Engineer: An asparagine sits just past a hydrophobic strand in our target, a putative bacterial SDR family dehydrogenase, and a 67-residue minibinder is modelled against it.

The target sequence is: MASWLAADLPHLGVLVNNAGIMHASDFRGSVGFGEIRSELETNLLAPVALTAALLPMLVRNEKPTVVNVTSGLAFCPSAEFPVYCATKAALHSFTLSLRHQLTGRVRVVEIAPPIVATGLDKRSQARRPAEGSGPPVLSAETFASEAVQRFEQGEAEIVIGVANGLRQRGEALFADMNP

The starting binder is: SDDDDDSEERKALEARYIKEFAVRLLERLVKQNLVVIYVSSSGSITVFSSDDDDASEEIKEVVDETN

Backbone model:
């Protein structure tokens, strides 16, 4: 796989790992191995393997960069999506180690989008039932504009919106996320 | 039930964030004459470069097709 990419891409500058297959599952019932494997392979194995395979080509460029899109759910899970959250937590962990190893050689950027957390979201909706409920959800356009701006400003870890609380407090928010 | 509906709403929101971010980032990187390997939300791999006048349209099409 990577050998054909190397032959055709002498100028590879950036790898963007934006994979995010998401399946709800309830382990008290029947869970599908195919969905589990797909989430693990797509969200975690592929970014890790592609990084390893493409790194030799990336380092030949002036400003080589790897961008890994994680999630606020990397920092504190929603139990409704146990495999997805596990893959994003693992990718966050991998990204930290990768950035350390490649300091001074490859720019490694994490982008963690805000997410609508089940427990926090339901609590917010309950507080304002009469008017379209809950605090305003950050628009995709505003998220993307902020993420790109901070990327261009050189930030290494770009956590946006409600994901900041999850990044700061981690599992301390688990009960709030999962009432 | 309500739990299933909330799950689909969260999936849709995640998809919108990922899609909008991908389009904007890829357009900026390609405009800078960078060659980009993009791994989509579904795991598809696409290569973008500045050699094509239609790069912006190609980016939008690829991102739309992977959602």
């Amino acid at each position: 796989m990577a050998s054909w990419l190397a032959a055709d891409l002498p100028h590879l500058g950036v790898l963007v790992n934006n994979a995010g297959i998401m399946h709800a599952s309830d382990f008290r019932g029947s869970v599908g191995f195919g969905e589990i494997r797909s989430e693990l392979e797509t969200n975690l194995l592929a970014p890790v393997a592609l990084t390893a395979a493409l790194l030799p080509m990336l380092v030949r460029n002036e400003k080589p960069t790897v961008v890994n899109v994680t999630s606020g759910l990397a920092f504190c899970p929603s139990a409704e999506f146990p495999v997805y959250c596990a893959t994003k937590a693992a990718l966050h962990s991998f990204t930290l180690s990768l950035r350390h190893q490649l300091t001074g050689r490859v720019r490694v950027v994490e982008i963690a989008p805000p997410i609508v957390a089940t427990g926090l979201d339901k609590r917010s909706q309950a507080r304002r039932p009469a008017e379209g409920s809950g605090p305003p959800v950050l628009s995709a356009e505003t998220f993307a504009s902020e993420a790109v701006q901070r990327f261009e400003q050189g930030e290494a870890e770009i956590v946006i919106g409600v994901a900041n609380g999850l990044r700061q407090r981690g599992e301390a928010l688990f009960a709030d996320m999962n009432p | 039930s309500d739990d299933d509906d909330d799950s689909e709403e969260r999936k849709a929101l995640e998809a919108r964030y990922i899609k909008e971010f991908a389009v904007r980032l890829l357009e900026r990187l390609v405009k800078q004459n960078l060659v980009v390997i993009y791994v989509s939300s579904s795991g598809s791999i696409t290569v973008f470069s500045s050699d094509d006048d239609d790069a912006s349209e190609e980016i939008k099409e690829v991102v739309d097709e992977t959602n």

How do they meet?

Analyst: The structures come from models, and every effect on binding is predicted by assessing those interfaces, with nothing measured. The binder's first strand pairs with the target backbone from G13 to G20, passing that asparagine, N18. Its first helix covers a hydrophobic surface that includes target V69, I111, F143 and F151. Each mutant is built on and compared with the reference, the best design so far.

Engineer: What happens with R10E, V36Q, I37V and V39T in the binder?

Analyst: They are predicted to be severely damaging. In the reference, helix residue R10 hydrogen-bonds to target T118, while V36, I37 and V39 line the target strand. The mutant has no reliable placement. Making the binder strand less hydrophobic may hurt, but no mutation can be singled out.

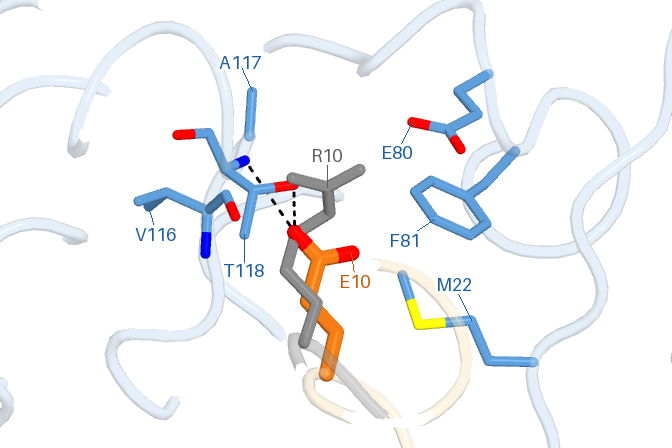
R10E near target F81, V116 and T118, with the old side chain gray, the new one orange and target residues blue. These views use one predicted model apiece and draw its polar contacts as dashes; the text follows the consensus of the predictions, so the two can differ.

Engineer: And D6E, K11F, V39A and G43L?

Analyst: That set is predicted to be damaging. E6 keeps the salt bridge to target K122 but approaches the like-charged E80. F11 gives up packing on target M22 and only grazes G20. Although A39 and L43 reach target A19 and M1, the binder shifts and its F21 loses target V69 and F143, which may outweigh those gains.

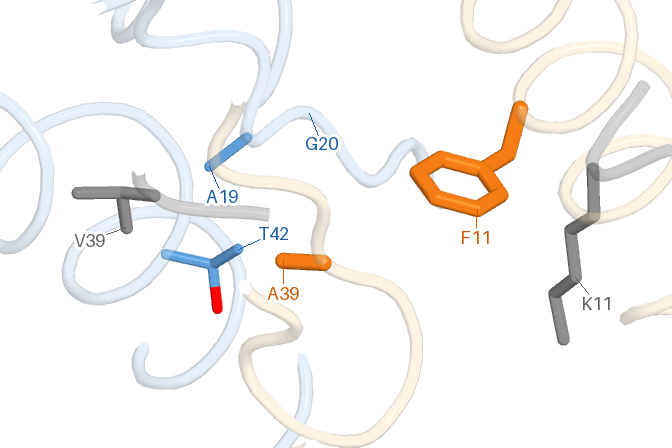
V39A and K11F near target A19, G20 and T42, with the old binder laid onto the new pose.

Engineer: What about F21D with R28K, both in the first helix?

Analyst: The pair is predicted to be highly damaging, and no dependable pose emerges. F21 normally nestles among target V69, I111 and F143, and R28 forms a salt bridge with target E152. Since lysine keeps the charge, the likelier cause is a carboxylate placed in hydrophobic surroundings.

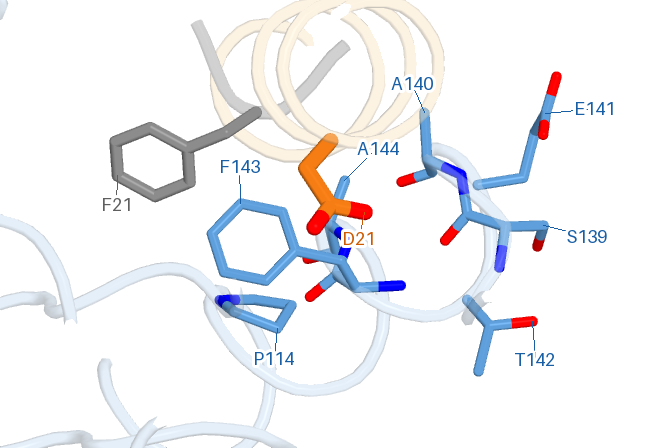
F21D overlaid on the reference pose, near target A140, F143 and A144.

Engineer: How do D6Y, R24H, L25A and Y38R fare?

Analyst: The prediction is severely damaging, with the binder's position unresolved. The mutations remove the charge facing target K122, alter the residue against E141 and A144, shrink the one covering V16 and F151, and replace the ring beside N18. Any of these could contribute.

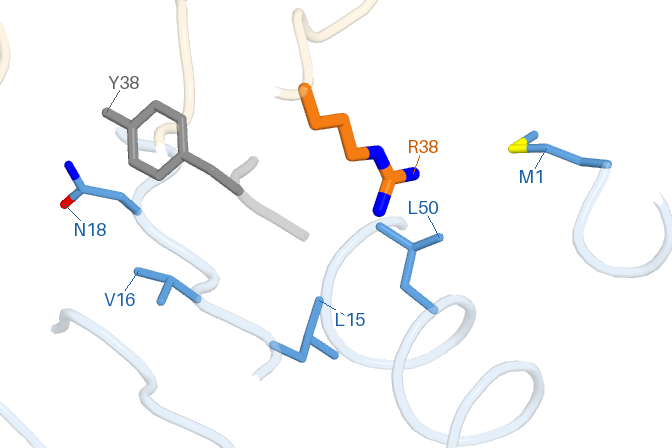
Y38R overlaid on the reference pose, near target V16 and N18.

Engineer: Suppose the helix takes R24K, L25Y and R28G.

Analyst: That is predicted to be very damaging, and there is no trustworthy complex to inspect. Tyrosine may be too bulky where L25 meets target V16 and F151. Glycine cannot keep the salt bridge to target E152, and it also tends to loosen helices.

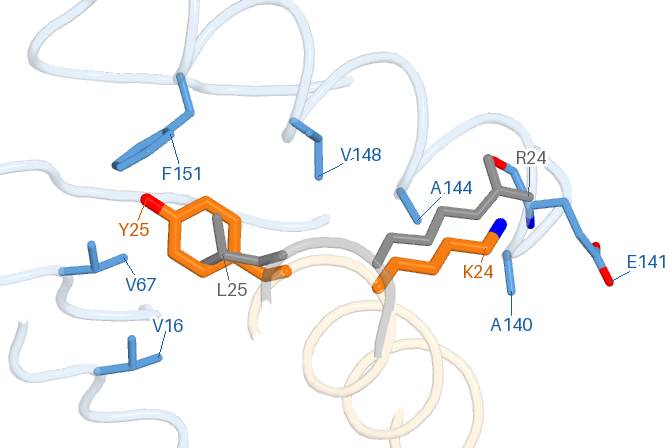
L25Y and R24K overlaid on the reference pose, near target V16, E141, A144 and F151.

Engineer: What does Y38L do alone, in the first strand?

Analyst: Even alone, it is predicted to be severely damaging. Y38 lies against target V16 and N18 and hydrogen-bonds to N18, whereas the leucine mutant finds no convincing pose. Leucine is hydrophobic too, so the tyrosine's ring, its hydroxyl or both probably matter.

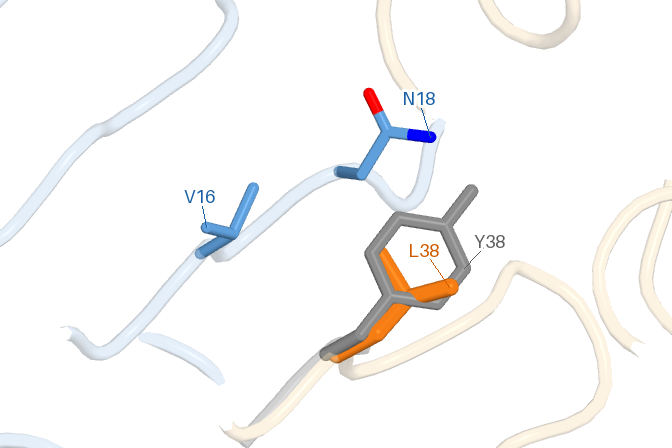
Y38L beside target V16 and N18.

Engineer: And Y38I together with Q32F?

Analyst: Strongly damaging as well, the predictions say, with no settled pose. Helix residue Q32 only brushes target E152 in the reference. Isoleucine, like leucine, offers target N18 no side-chain hydrogen bond, which could be enough, though F32 may contribute.

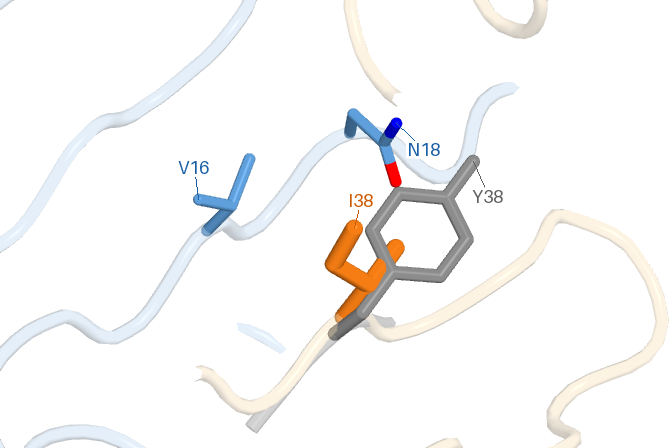
Y38I beside target V16 and N18.

Engineer: What about V36I, I37E, V39N and S41M, along the strand and the following loop?

Analyst: These are predicted to be highly damaging, and the binder cannot be placed with confidence. In the reference, I37, V39 and S41 make backbone hydrogen bonds to the target, and I37 points into target L9, L12, L15 and L54. A glutamate among those leucines is a plausible culprit.

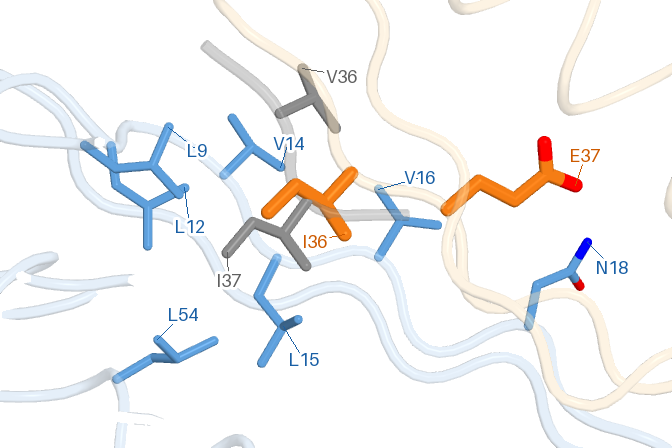
I37E and V36I overlaid on the reference pose, near target L9, L12, V14, L15 and L54.

Engineer: How about R10A, F21L and V35M?

Analyst: This mutant is predicted to be advantageous and becomes the reference. A10 keeps target F81 but loses V116 and T118. L21 holds target V69, I111 and F143 while releasing A147 and V148, and M35 retains only the backbone pairing with target V14. Elsewhere, binder E14 gains target M22 and binder R28 gains target V148. With so much lost, the contacts don't readily explain the improvement.

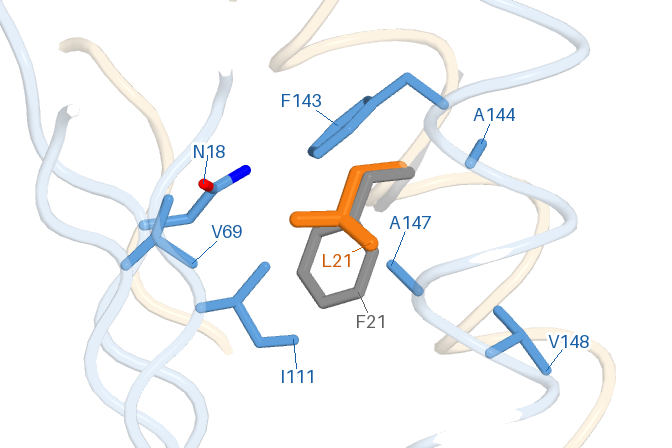
F21L among target V69, I111, F143, A147 and V148.

Engineer: What does S7M do, early in the helix?

Analyst: It is predicted to be tolerated, essentially neutral, so the reference keeps S7. Serine touches target F81, and methionine adds A24 and E80. Extra contact with these loops brings no evident benefit.

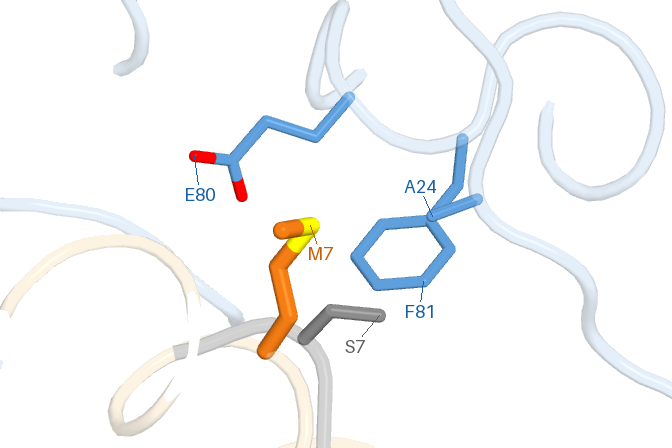
S7M beside target A24, E80 and F81.

Engineer: And I37L, in the strand?

Analyst: That single mutation is predicted to be advantageous, and it is carried forward. L37 preserves the backbone bonds to target V14 and V16 and the packing against L15 and L54. It also reaches target L12, which I37 misses in the outgoing reference. Branching farther from the backbone may fit this leucine cluster better.

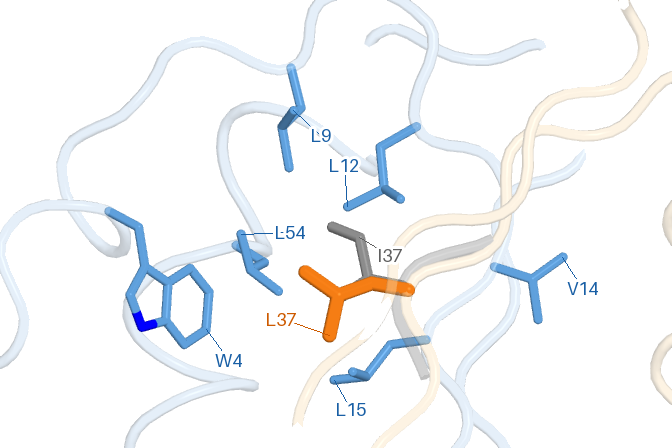
I37L among target L9, L12, L15 and L54.

Engineer: What follows from D6E, I18S and L29I?

Analyst: Together they are predicted to be severely damaging, leaving the pose uncertain. In the reference helix, D6 pairs with target K122, the I18 backbone hydrogen-bonds to target N18, and L29 rests on target V14 and F151. Lost bulk at 18 or altered branching at 29 might disturb the helix's seating.

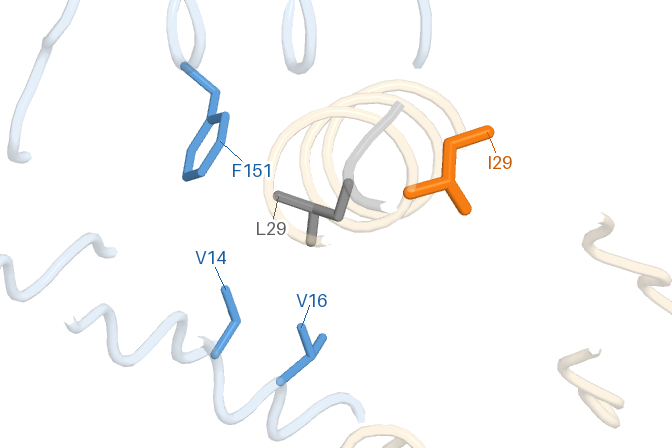
L29I overlaid on the reference pose, near target V14, V16 and F151.

Engineer: Consider L37F, Y38F and I45Q, across both strands.

Analyst: They are predicted to be very damaging, with no credible docked arrangement. F37 may crowd the target leucines that L37 fits, F38 lacks the hydroxyl for target N18, and Q45 puts a polar group where isoleucine meets target L50. This fits a role for the hydroxyl without isolating it.

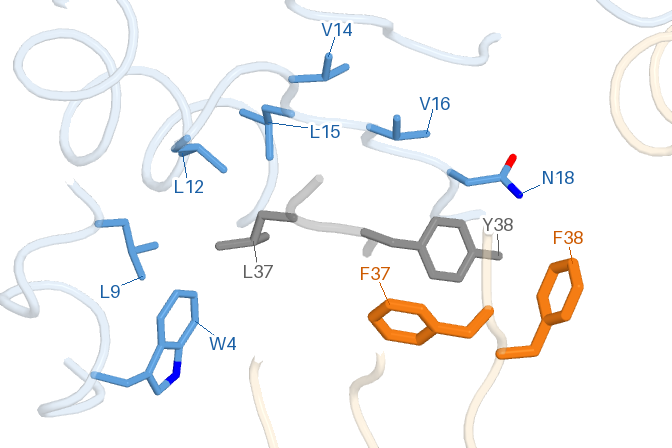
L37F and Y38F overlaid on the reference pose, near target L12, L15, V16 and N18.

Engineer: What about E20Y in the helix and L34Q in the loop after it?

Analyst: The pair is predicted to be advantageous, and both join the reference. Y20 still lies on target A140 and E141, though it loses A144, and Q34 touches target V14 as leucine does. Removing the repulsion between binder E20 and target E141 is a reasonable explanation, but neither mutation appears alone.

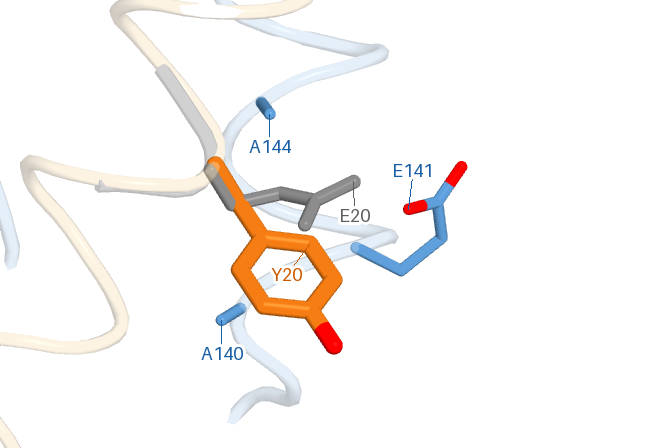
E20Y beside target A140, E141 and A144.

Engineer: And E9R, I18L, S44E and D53P?

Analyst: Predicted to be advantageous, this set becomes the reference. On the helix, R9 forms a salt bridge with target D121, where E9 has no stable partner. L18 keeps the backbone hydrogen bond to target N18 and now packs against it too. Binder positions 44 and 53 make no lasting target contact before or after, so the helix mutations are the likelier contributors.

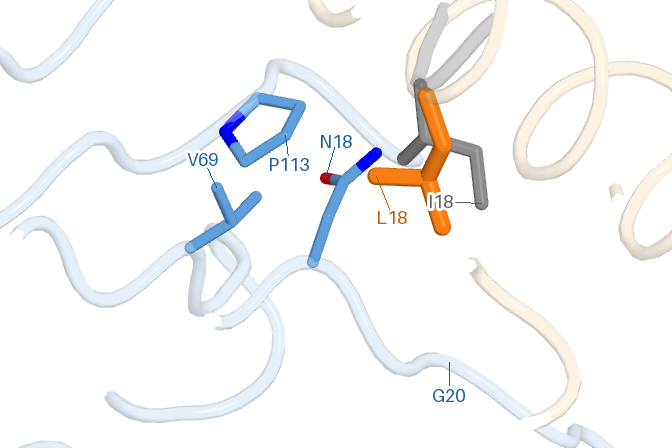
I18L near target N18, G20, V69 and P113.

Engineer: How does L18V with L37M compare?

Analyst: It is predicted to be tolerated, with little change, and the reference stands. V18 keeps the backbone bond to target N18 but loses the packing. M37 retains the strand pairing and target L12 and L15, trading L5 for L54. Some packing elsewhere also drops away, apparently at little net cost.

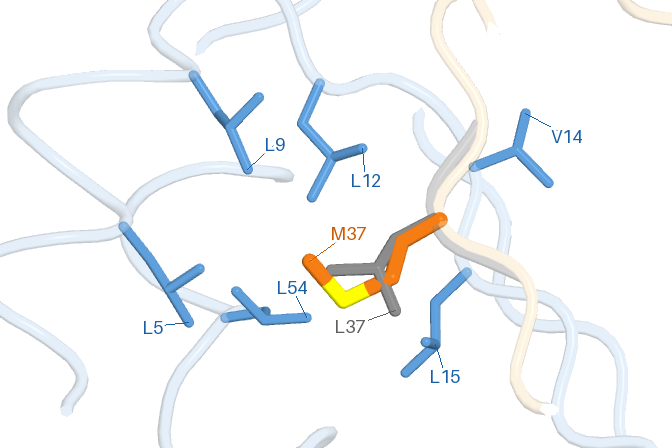
L37M among target L5, L12, L15 and L54.

Engineer: Which design comes out best overall?

Analyst: The one carrying E9R, R10A, I18L, E20Y, F21L, L34Q, V35M, I37L, S44E and D53P. It is predicted to be far better than the start, with a confidently modelled interface.

Its sequence is: SDDDDDSERAKALEARYLKYLAVRLLERLVKQNQMVLYVSSSGEITVFSSDDPDASEEIKEVVDETN

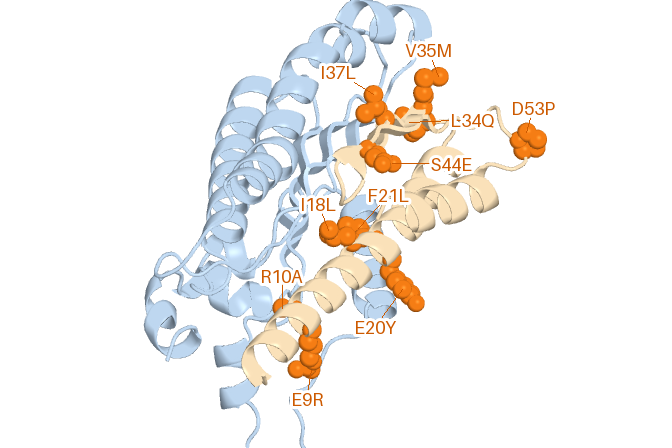
The final complex, with the target pale blue, the binder pale orange and side chains that differ from the start as orange spheres.

Engineer: So what does this target want from a binder?

Analyst: The predictions favor a strand paired with the target backbone through binder positions 35, 37 and 39, extended by loop residue 41. The clearest side-chain preferences, each shown by a single mutation, are tyrosine at 38 beside target N18 and leucine at 37 in the leucine cluster. Methionine at 37 also appears acceptable.

On the helix, the evidence comes from combined mutations. It favors aliphatic side chains at 18, 21, 25 and 29, with L21 against target V69, I111 and F143, and L25 and L29 against F151. Around that core, the favored charges are complementary: binder D6, R9, R24 and R28 face target K122, D121, E141 and E152 respectively, with an uncharged residue at 20.

The predictions argue against replacing binder Y38 and, less directly, against acids at 21 or 37, large changes of size at 25, and polar replacements for the hydrophobic strand residues.